# A minibinder against a putative pre-16S rRNA nuclease

The surface this binder covers, on a putative pre-16S rRNA nuclease from Bacillota, is mostly helical, with adjoining loops and a short stretch of strand. It mixes aliphatic side chains with polar and charged ones.

Target sequence: MRILGIDYGDARVGVAVSDALGFMAQGVKTIKNTGIKQLLNELNEVLTEYKPEKIVIGLPKNMDGTEGFRAEATYKFANKLKTIYEGEIIFWDERLSSVGAARYLNETNTRGKKRKNVLDTVAACIILEGYLNKNN

Starting binder sequence: SEIQRQMKRAMDAFFDLVDKYGGDDARIIAEFERILRRRGVSEAFLDMMLLIARLFLRVLAQQ

This is the structural model for those sequences.
Amino acid sequence: MRILGIDYGDARVGVAVSDALGFMAQGVKTIKNTGIKQLLNELNEVLTEYKPEKIVIGLPKNMDGTEGFRAEATYKFANKLKTIYEGEIIFWDERLSSVGAARYLNETNTRGKKRKNVLDTVAACIILEGYLNKNN
Amino acid sequence: SEIQRQMKRAMDAFFDLVDKYGGDDARIIAEFERILRRRGVSEAFLDMMLLIARLFLRVLAQQ
Repeated sequence: MRILGIDYGDARVGVAVSDALGFMAQGVKTIKNTGIKQLLNELNEVLTEYKPEKIVIGLPKNMDGTEGFRAEATYKFANKLKTIYEGEIIFWDERLSSVGAARYLNETNTRGKKRKNVLDTVAACIILEGYLNKNN
Repeated sequence: SEIQRQMKRAMDAFFDLVDKYGGDDARIIAEFERILRRRGVSEAFLDMMLLIARLFLRVLAQQ
């Protein structure tokens, strides 16, 4: 059972995939988000390659548990994703987790492009492994 | 904030270890943990940073 993890952002979308048994996340890529049409085209390539049985999308919430504009954008993205993916889409709560830390360190990283490319998928891996650890 | 400064300082130390011991993931993680424990960080902070470090090295190995 392959499960895809997505860290959706306005500028960048991180992608991770589980192993075939659903135990560990692996980084796949980060997609520069220049618009929904381009994003879906690149995601379709990932979906074709891995054919995941589920997609887990991180859901950004305010620290008090309320949902703001960023959650709204994530929901809109998920609705568009349904046009190319017929499997189950699950939202995963990102509050009080290492996801925010990984995102912050990536956004503020000054240690060069290679390390940025690696950091880009770490948040998606945390989201996916968080889901796997609770539901597997 | 103080937590953010601690995270950036920790990550900088981690990247220095990657530069120094590149390819020896076990050594990098052991040294990173030792540094953070010596700084007296909370257990929660330590667990968070170690998770990020391990995932970074896993993704790096896939390159």

The 63-residue binder meets this surface with its first and third helices, and all substitutions are made in the binder. Every structure and effect on binding described here is a computed estimate, not a measurement.

## Valine 59 to histidine

When valine 59 to histidine is introduced into the starting design, predicted binding declines. In helix 3, valine rests against target Val118. Histidine keeps that contact, reaches target Gly27 and hydrogen-bonds to Thr121. However, binder Gln62 loses its hydrogen bond to Gly27, and binder Lys8 leaves target Tyr104, suggesting that the ring fits at the expense of other contacts.

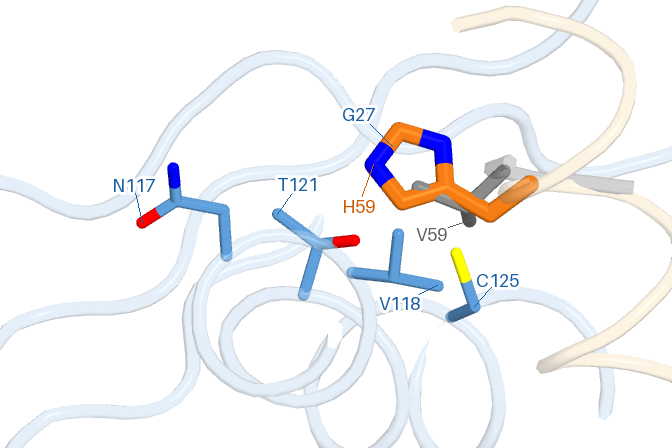
Valine 59 (gray) to histidine (orange), with target residues including Gly27, Val118 and Thr121 (blue). Each close-up shows one of several predicted models, with close polar atoms joined by dashes; the description keeps to bonds found in a majority of the models.

## Phenylalanine 56 to tyrosine

Applied to the starting design, phenylalanine 56 to tyrosine is predicted to favor binding, and this variant becomes the current lead. The helix 3 ring stays against target Val118 and Leu119 but leaves Arg115. Its hydroxyl has no evident partner, so the benefit may be indirect: binder Lys8 gains a hydrogen bond to the backbone of target Thr108.

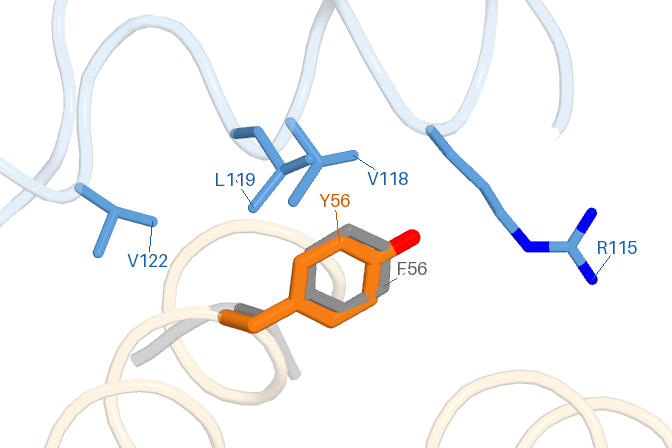
Phenylalanine 56 to tyrosine, near target Arg115, Val118 and Leu119.

## Methionine 7 to isoleucine, leucine 55 to glycine, arginine 58 to tryptophan

With methionine 7 to isoleucine, leucine 55 to glycine and arginine 58 to tryptophan together, the variant is expected to bind far worse, and it cannot be placed reliably on the target. In the current lead, Met7 touches target Ala101 and Tyr104, while Leu55 covers target Cys125 and Ile126. Binder Arg58 lies against target Met24, hydrogen-bonds to the Ala25 backbone and pairs with Glu129. Losing both nonpolar packing and a salt bridge is plausibly costly, but no single substitution can be blamed.

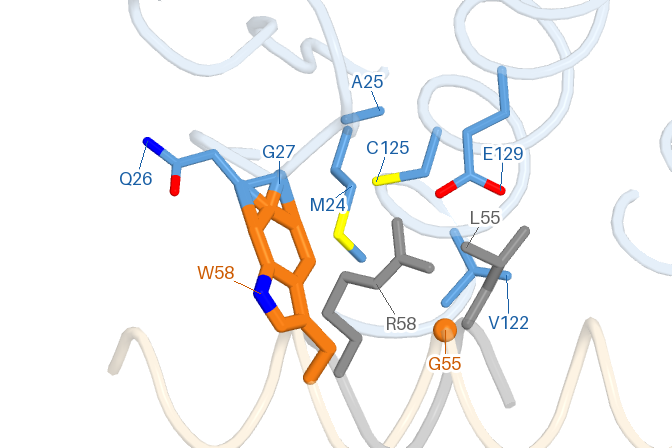
Leucine 55 to glycine and arginine 58 to tryptophan, near target Met24, Ala25, Cys125 and Glu129.

## Leucine 60 to tryptophan

Leucine 60 to tryptophan seems to hurt modelled binding. Late in helix 3, the indole keeps leucine's contact with target Val118 and adds Lys114, while binder Leu55 gains target Val122. Binder Lys8 loses its hold on target Thr108, however, so the bulk may shift the binder's seating.

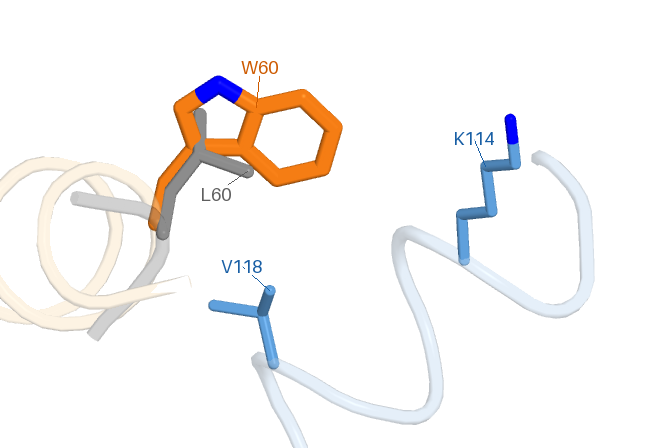
Leucine 60 to tryptophan, near target Lys114 and Val118.

## Leucine 60 to glutamate

Predicted affinity for leucine 60 to glutamate shows no real departure from the current lead, which keeps leucine. Glutamate still touches target Val118, presumably through its methylene groups. Elsewhere, binder Leu55 gains target Val122 and binder Leu51 loses target Ile126.

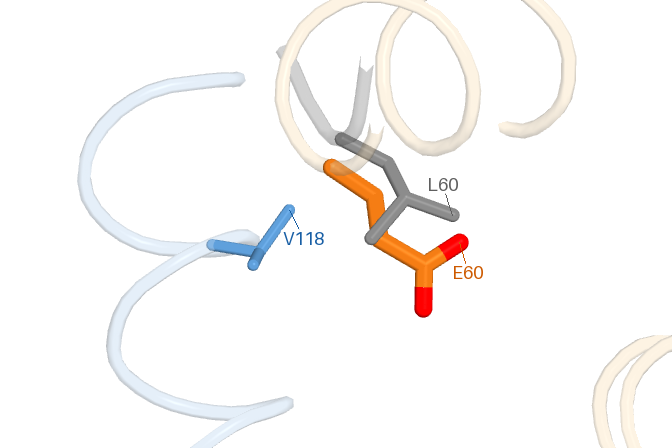
Leucine 60 to glutamate, near target Val118.

## Methionine 7 to glutamine

With methionine 7 to glutamine in place, computed binding rises, and the substitution is kept. Methionine in helix 1 touches target Ala101 and Tyr104, whereas glutamine touches only Ala101. An amide may suit a partly exposed position, but the contacts do not explain the gain.

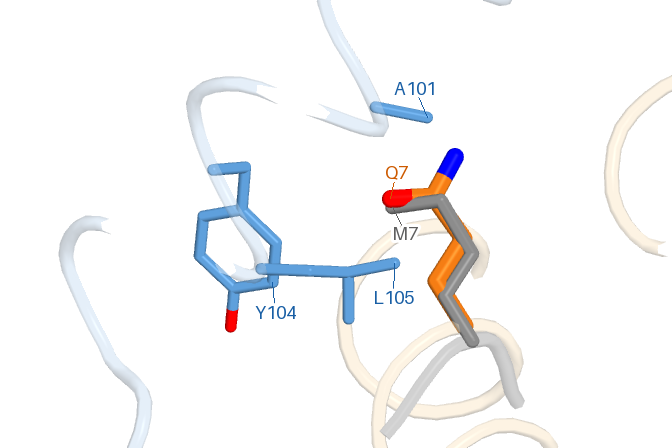
Methionine 7 to glutamine, near target Ala101, Tyr104 and Leu105.

## Glutamine 62 to glycine

When glutamine 62 to glycine enters the current lead, predicted binding improves, and glycine is carried forward. At the end of helix 3, glutamine lies against target Gln26 and hydrogen-bonds to the Gly27 backbone. Glycine only grazes Gln26. Those interactions appear dispensable, though why removing them helps is unclear.

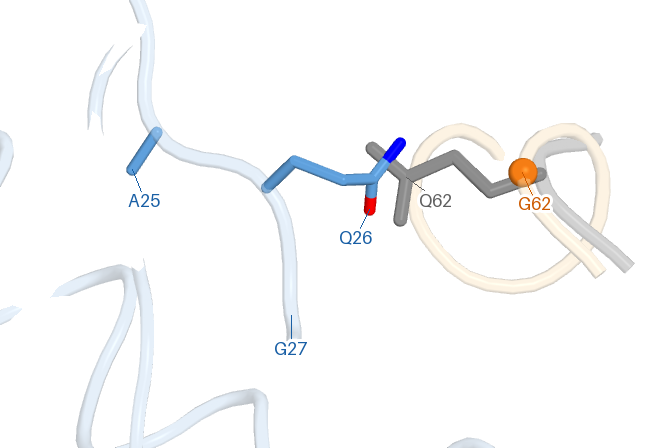
Glutamine 62 to glycine, near target Ala25, Gln26 and Gly27.

## Aspartate 16 to glycine

Applied to the current lead, aspartate 16 to glycine strongly disfavors modelled binding. Aspartate forms a salt bridge with target Arg111, which glycine scarcely reaches. The lost charge pair is a likely cause, and glycine may also loosen helix 1.

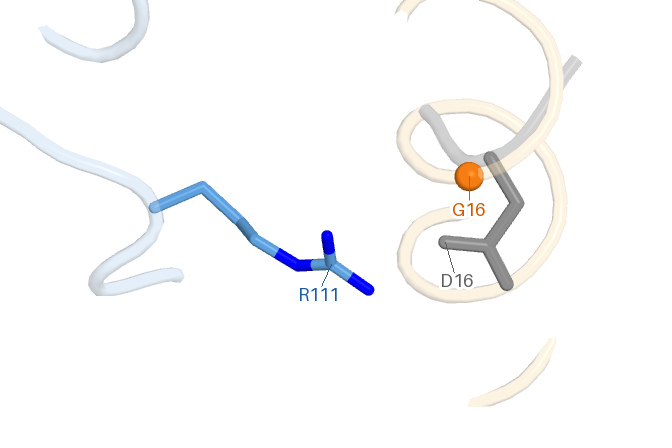
Aspartate 16 to glycine, near target Arg111.

## Alanine 30 to serine

With alanine 30 to serine, the variant is expected to bind about the same, and alanine stays. Neither residue makes lasting contact with the target from helix 2, which probably explains the indifference.

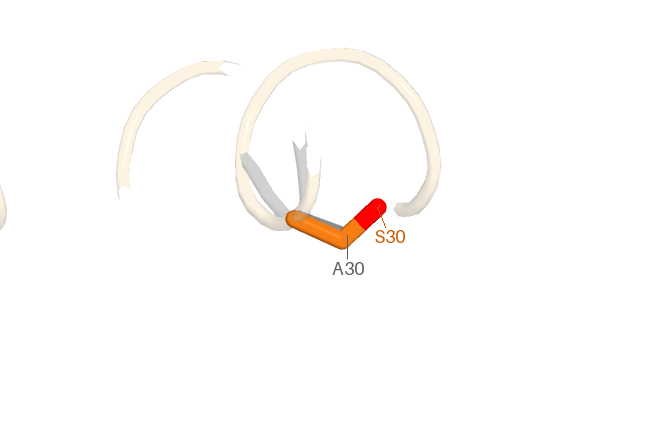
Alanine 30 to serine, with no target residue close enough to show.

## Phenylalanine 15 to leucine

Phenylalanine 15 to leucine appears to hurt predicted binding severely. Both helix 1 residues lie against target Arg111 and Arg115, so the partners alone do not explain it. An aromatic face can offer arginines broad packing and cation–π attraction, which leucine presumably cannot replace.

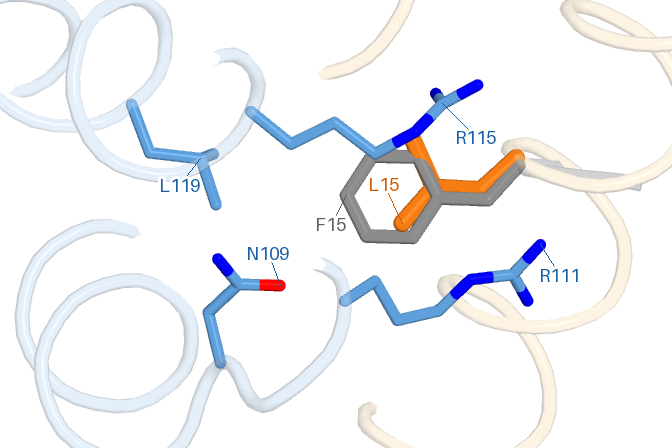
Phenylalanine 15 to leucine, near target Arg111, Arg115 and Leu119.

## Isoleucine 52 to methionine

Computed affinity for isoleucine 52 to methionine shows a large decline from the current lead. This helix 3 position still meets target Ala101, Ala102 and Leu105, but binder Lys8, Met48 and Leu51 lose interactions with target Thr108, Ala101 and Ile126, respectively. The longer, unbranched chain may disturb the surrounding fit.

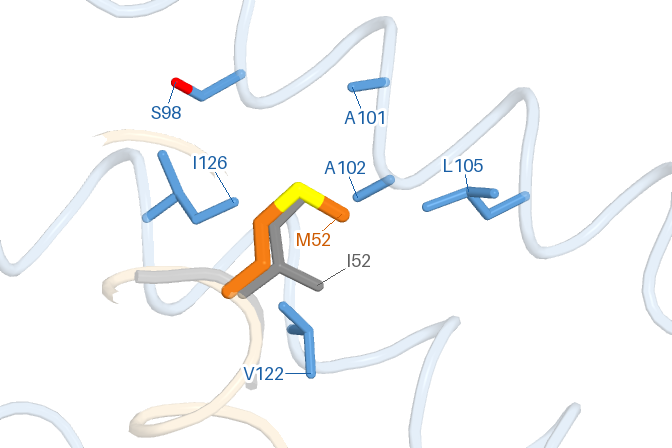
Isoleucine 52 to methionine, near target Ala101, Ala102 and Leu105.

## Methionine 48 to asparagine

With methionine 48 to asparagine in place, predicted binding falls. From helix 3, methionine spans target Ser97, Ser98 and Ala101. Asparagine reaches only Ser98, and its new hydrogen bond there apparently fails to repay the lost coverage.

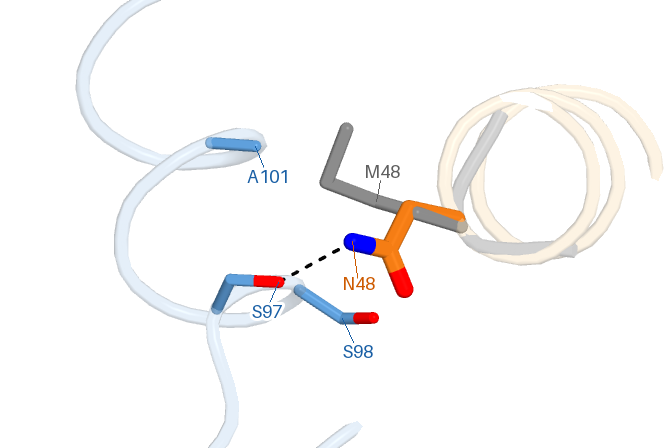
Methionine 48 to asparagine, near target Ser97, Ser98 and Ala101.

## Valine 18 to glutamate, tyrosine 56 to phenylalanine, leucine 60 to glutamate

When valine 18 to glutamate, tyrosine 56 to phenylalanine and leucine 60 to glutamate are introduced together, modelled binding improves, and all three are kept. In helix 1, Val18 has no persistent target contact in the current lead, whereas Glu18 forms a salt bridge with target Arg115. The backbone of binder Phe15 also gains a hydrogen bond to that arginine.

Either ring at position 56 here touches target Arg115, Val118 and Leu119, and position 60 keeps Val118. The new charge pair is an attractive explanation, but no variant isolates it.

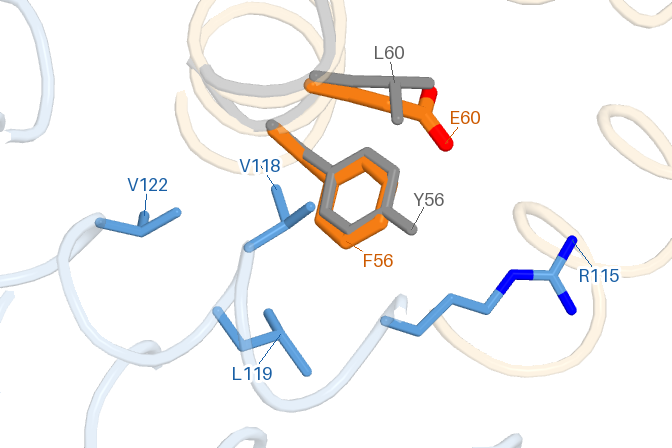
Tyrosine 56 to phenylalanine and leucine 60 to glutamate, near target Arg115, Val118 and Leu119.

## Glutamine 63 to tyrosine

Applied to the current lead, glutamine 63 to tyrosine is predicted to disfavor binding. The terminal glutamine merely brushes target Asn117 and Val118. Tyrosine settles against both and hydrogen-bonds to the Asn117 backbone, gains that leave the decline unexplained.

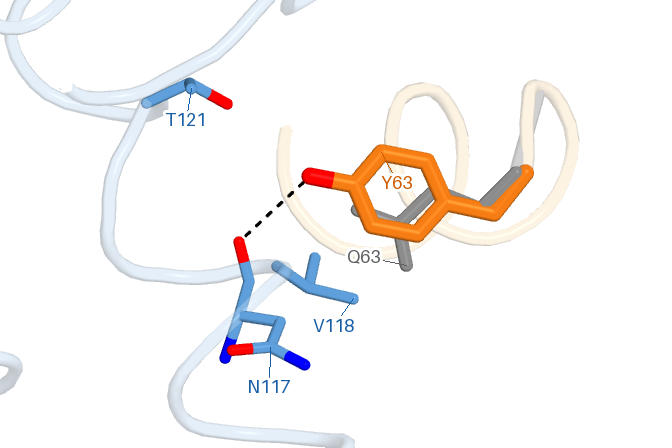
Glutamine 63 to tyrosine, near target Asn117, Val118 and Thr121.

## Aspartate 16 to tyrosine

With aspartate 16 to tyrosine, the variant is expected to bind worse. The salt bridge to target Arg111 disappears, tyrosine finds no stable partner, and the backbone of binder Asp12 loses its hydrogen bond to the same arginine. Together with the glycine variant, this suggests that the carboxylate itself matters.

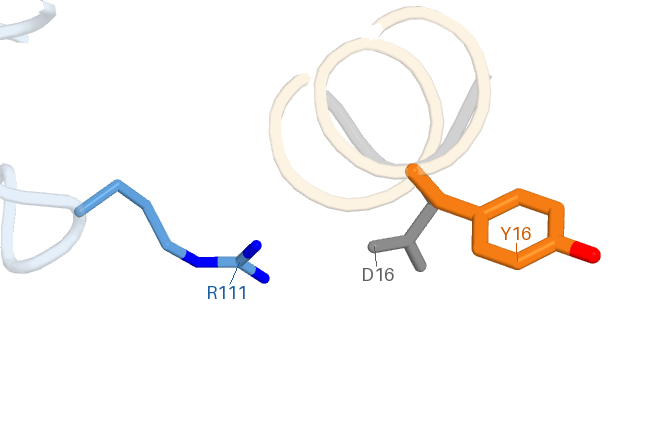
Aspartate 16 to tyrosine, near target Arg111.

## Glutamine 4 to leucine

Glutamine 4 to leucine seems neutral for computed binding and is not adopted. Early in helix 1, both side chains lean on target Tyr104, which apparently accepts either a polar or a nonpolar neighbor.

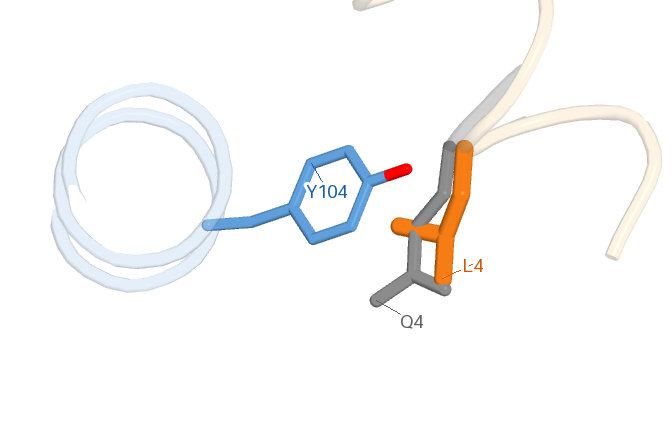
Glutamine 4 to leucine, near target Tyr104.

## The resulting design and the target's preferences

The best design carries methionine 7 to glutamine, valine 18 to glutamate, leucine 60 to glutamate and glutamine 62 to glycine. It is predicted to bind far better than the starting design, with a confidently modelled interface.

Final binder sequence: SEIQRQQKRAMDAFFDLEDKYGGDDARIIAEFERILRRRGVSEAFLDMMLLIARLFLRVEAGQ

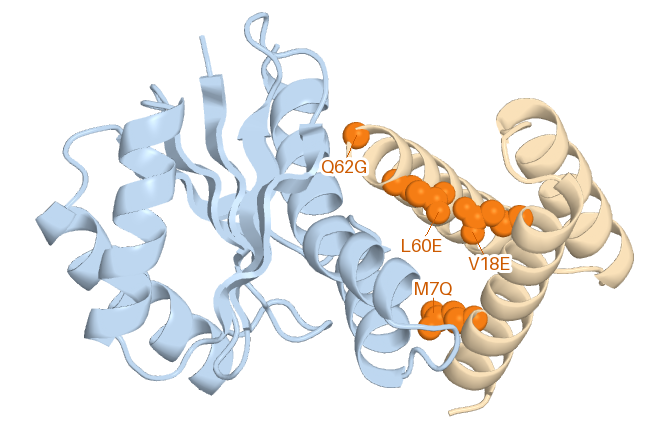
The final complex, with the target pale blue, the binder pale orange and side chains that differ from the start as orange spheres.

On helix 1, the predictions favor an aromatic ring among carboxylates: binder Phe15, with Asp12, Asp16, Glu18 and Asp19, facing target Arg111 and Arg115. Single substitutions support this directly at positions 15 and 16. Glutamine is preferred to methionine at position 7.

On helix 3, they favor well-fitted nonpolar side chains: long Met48 over target Ser98 and Ala101, branched Ile52 against target Ala101, Ala102 and Leu105, and compact Val59 and an aromatic residue 56 at target Val118. Binder Leu55 and Arg58 seem worth preserving, though neither is tested alone.

The predictions argue against removing the charge at 16, the ring at 15 or the branched shape at 52. They also discourage adding rings at 59, 60 or 63, where extra contacts come with weaker modelled binding.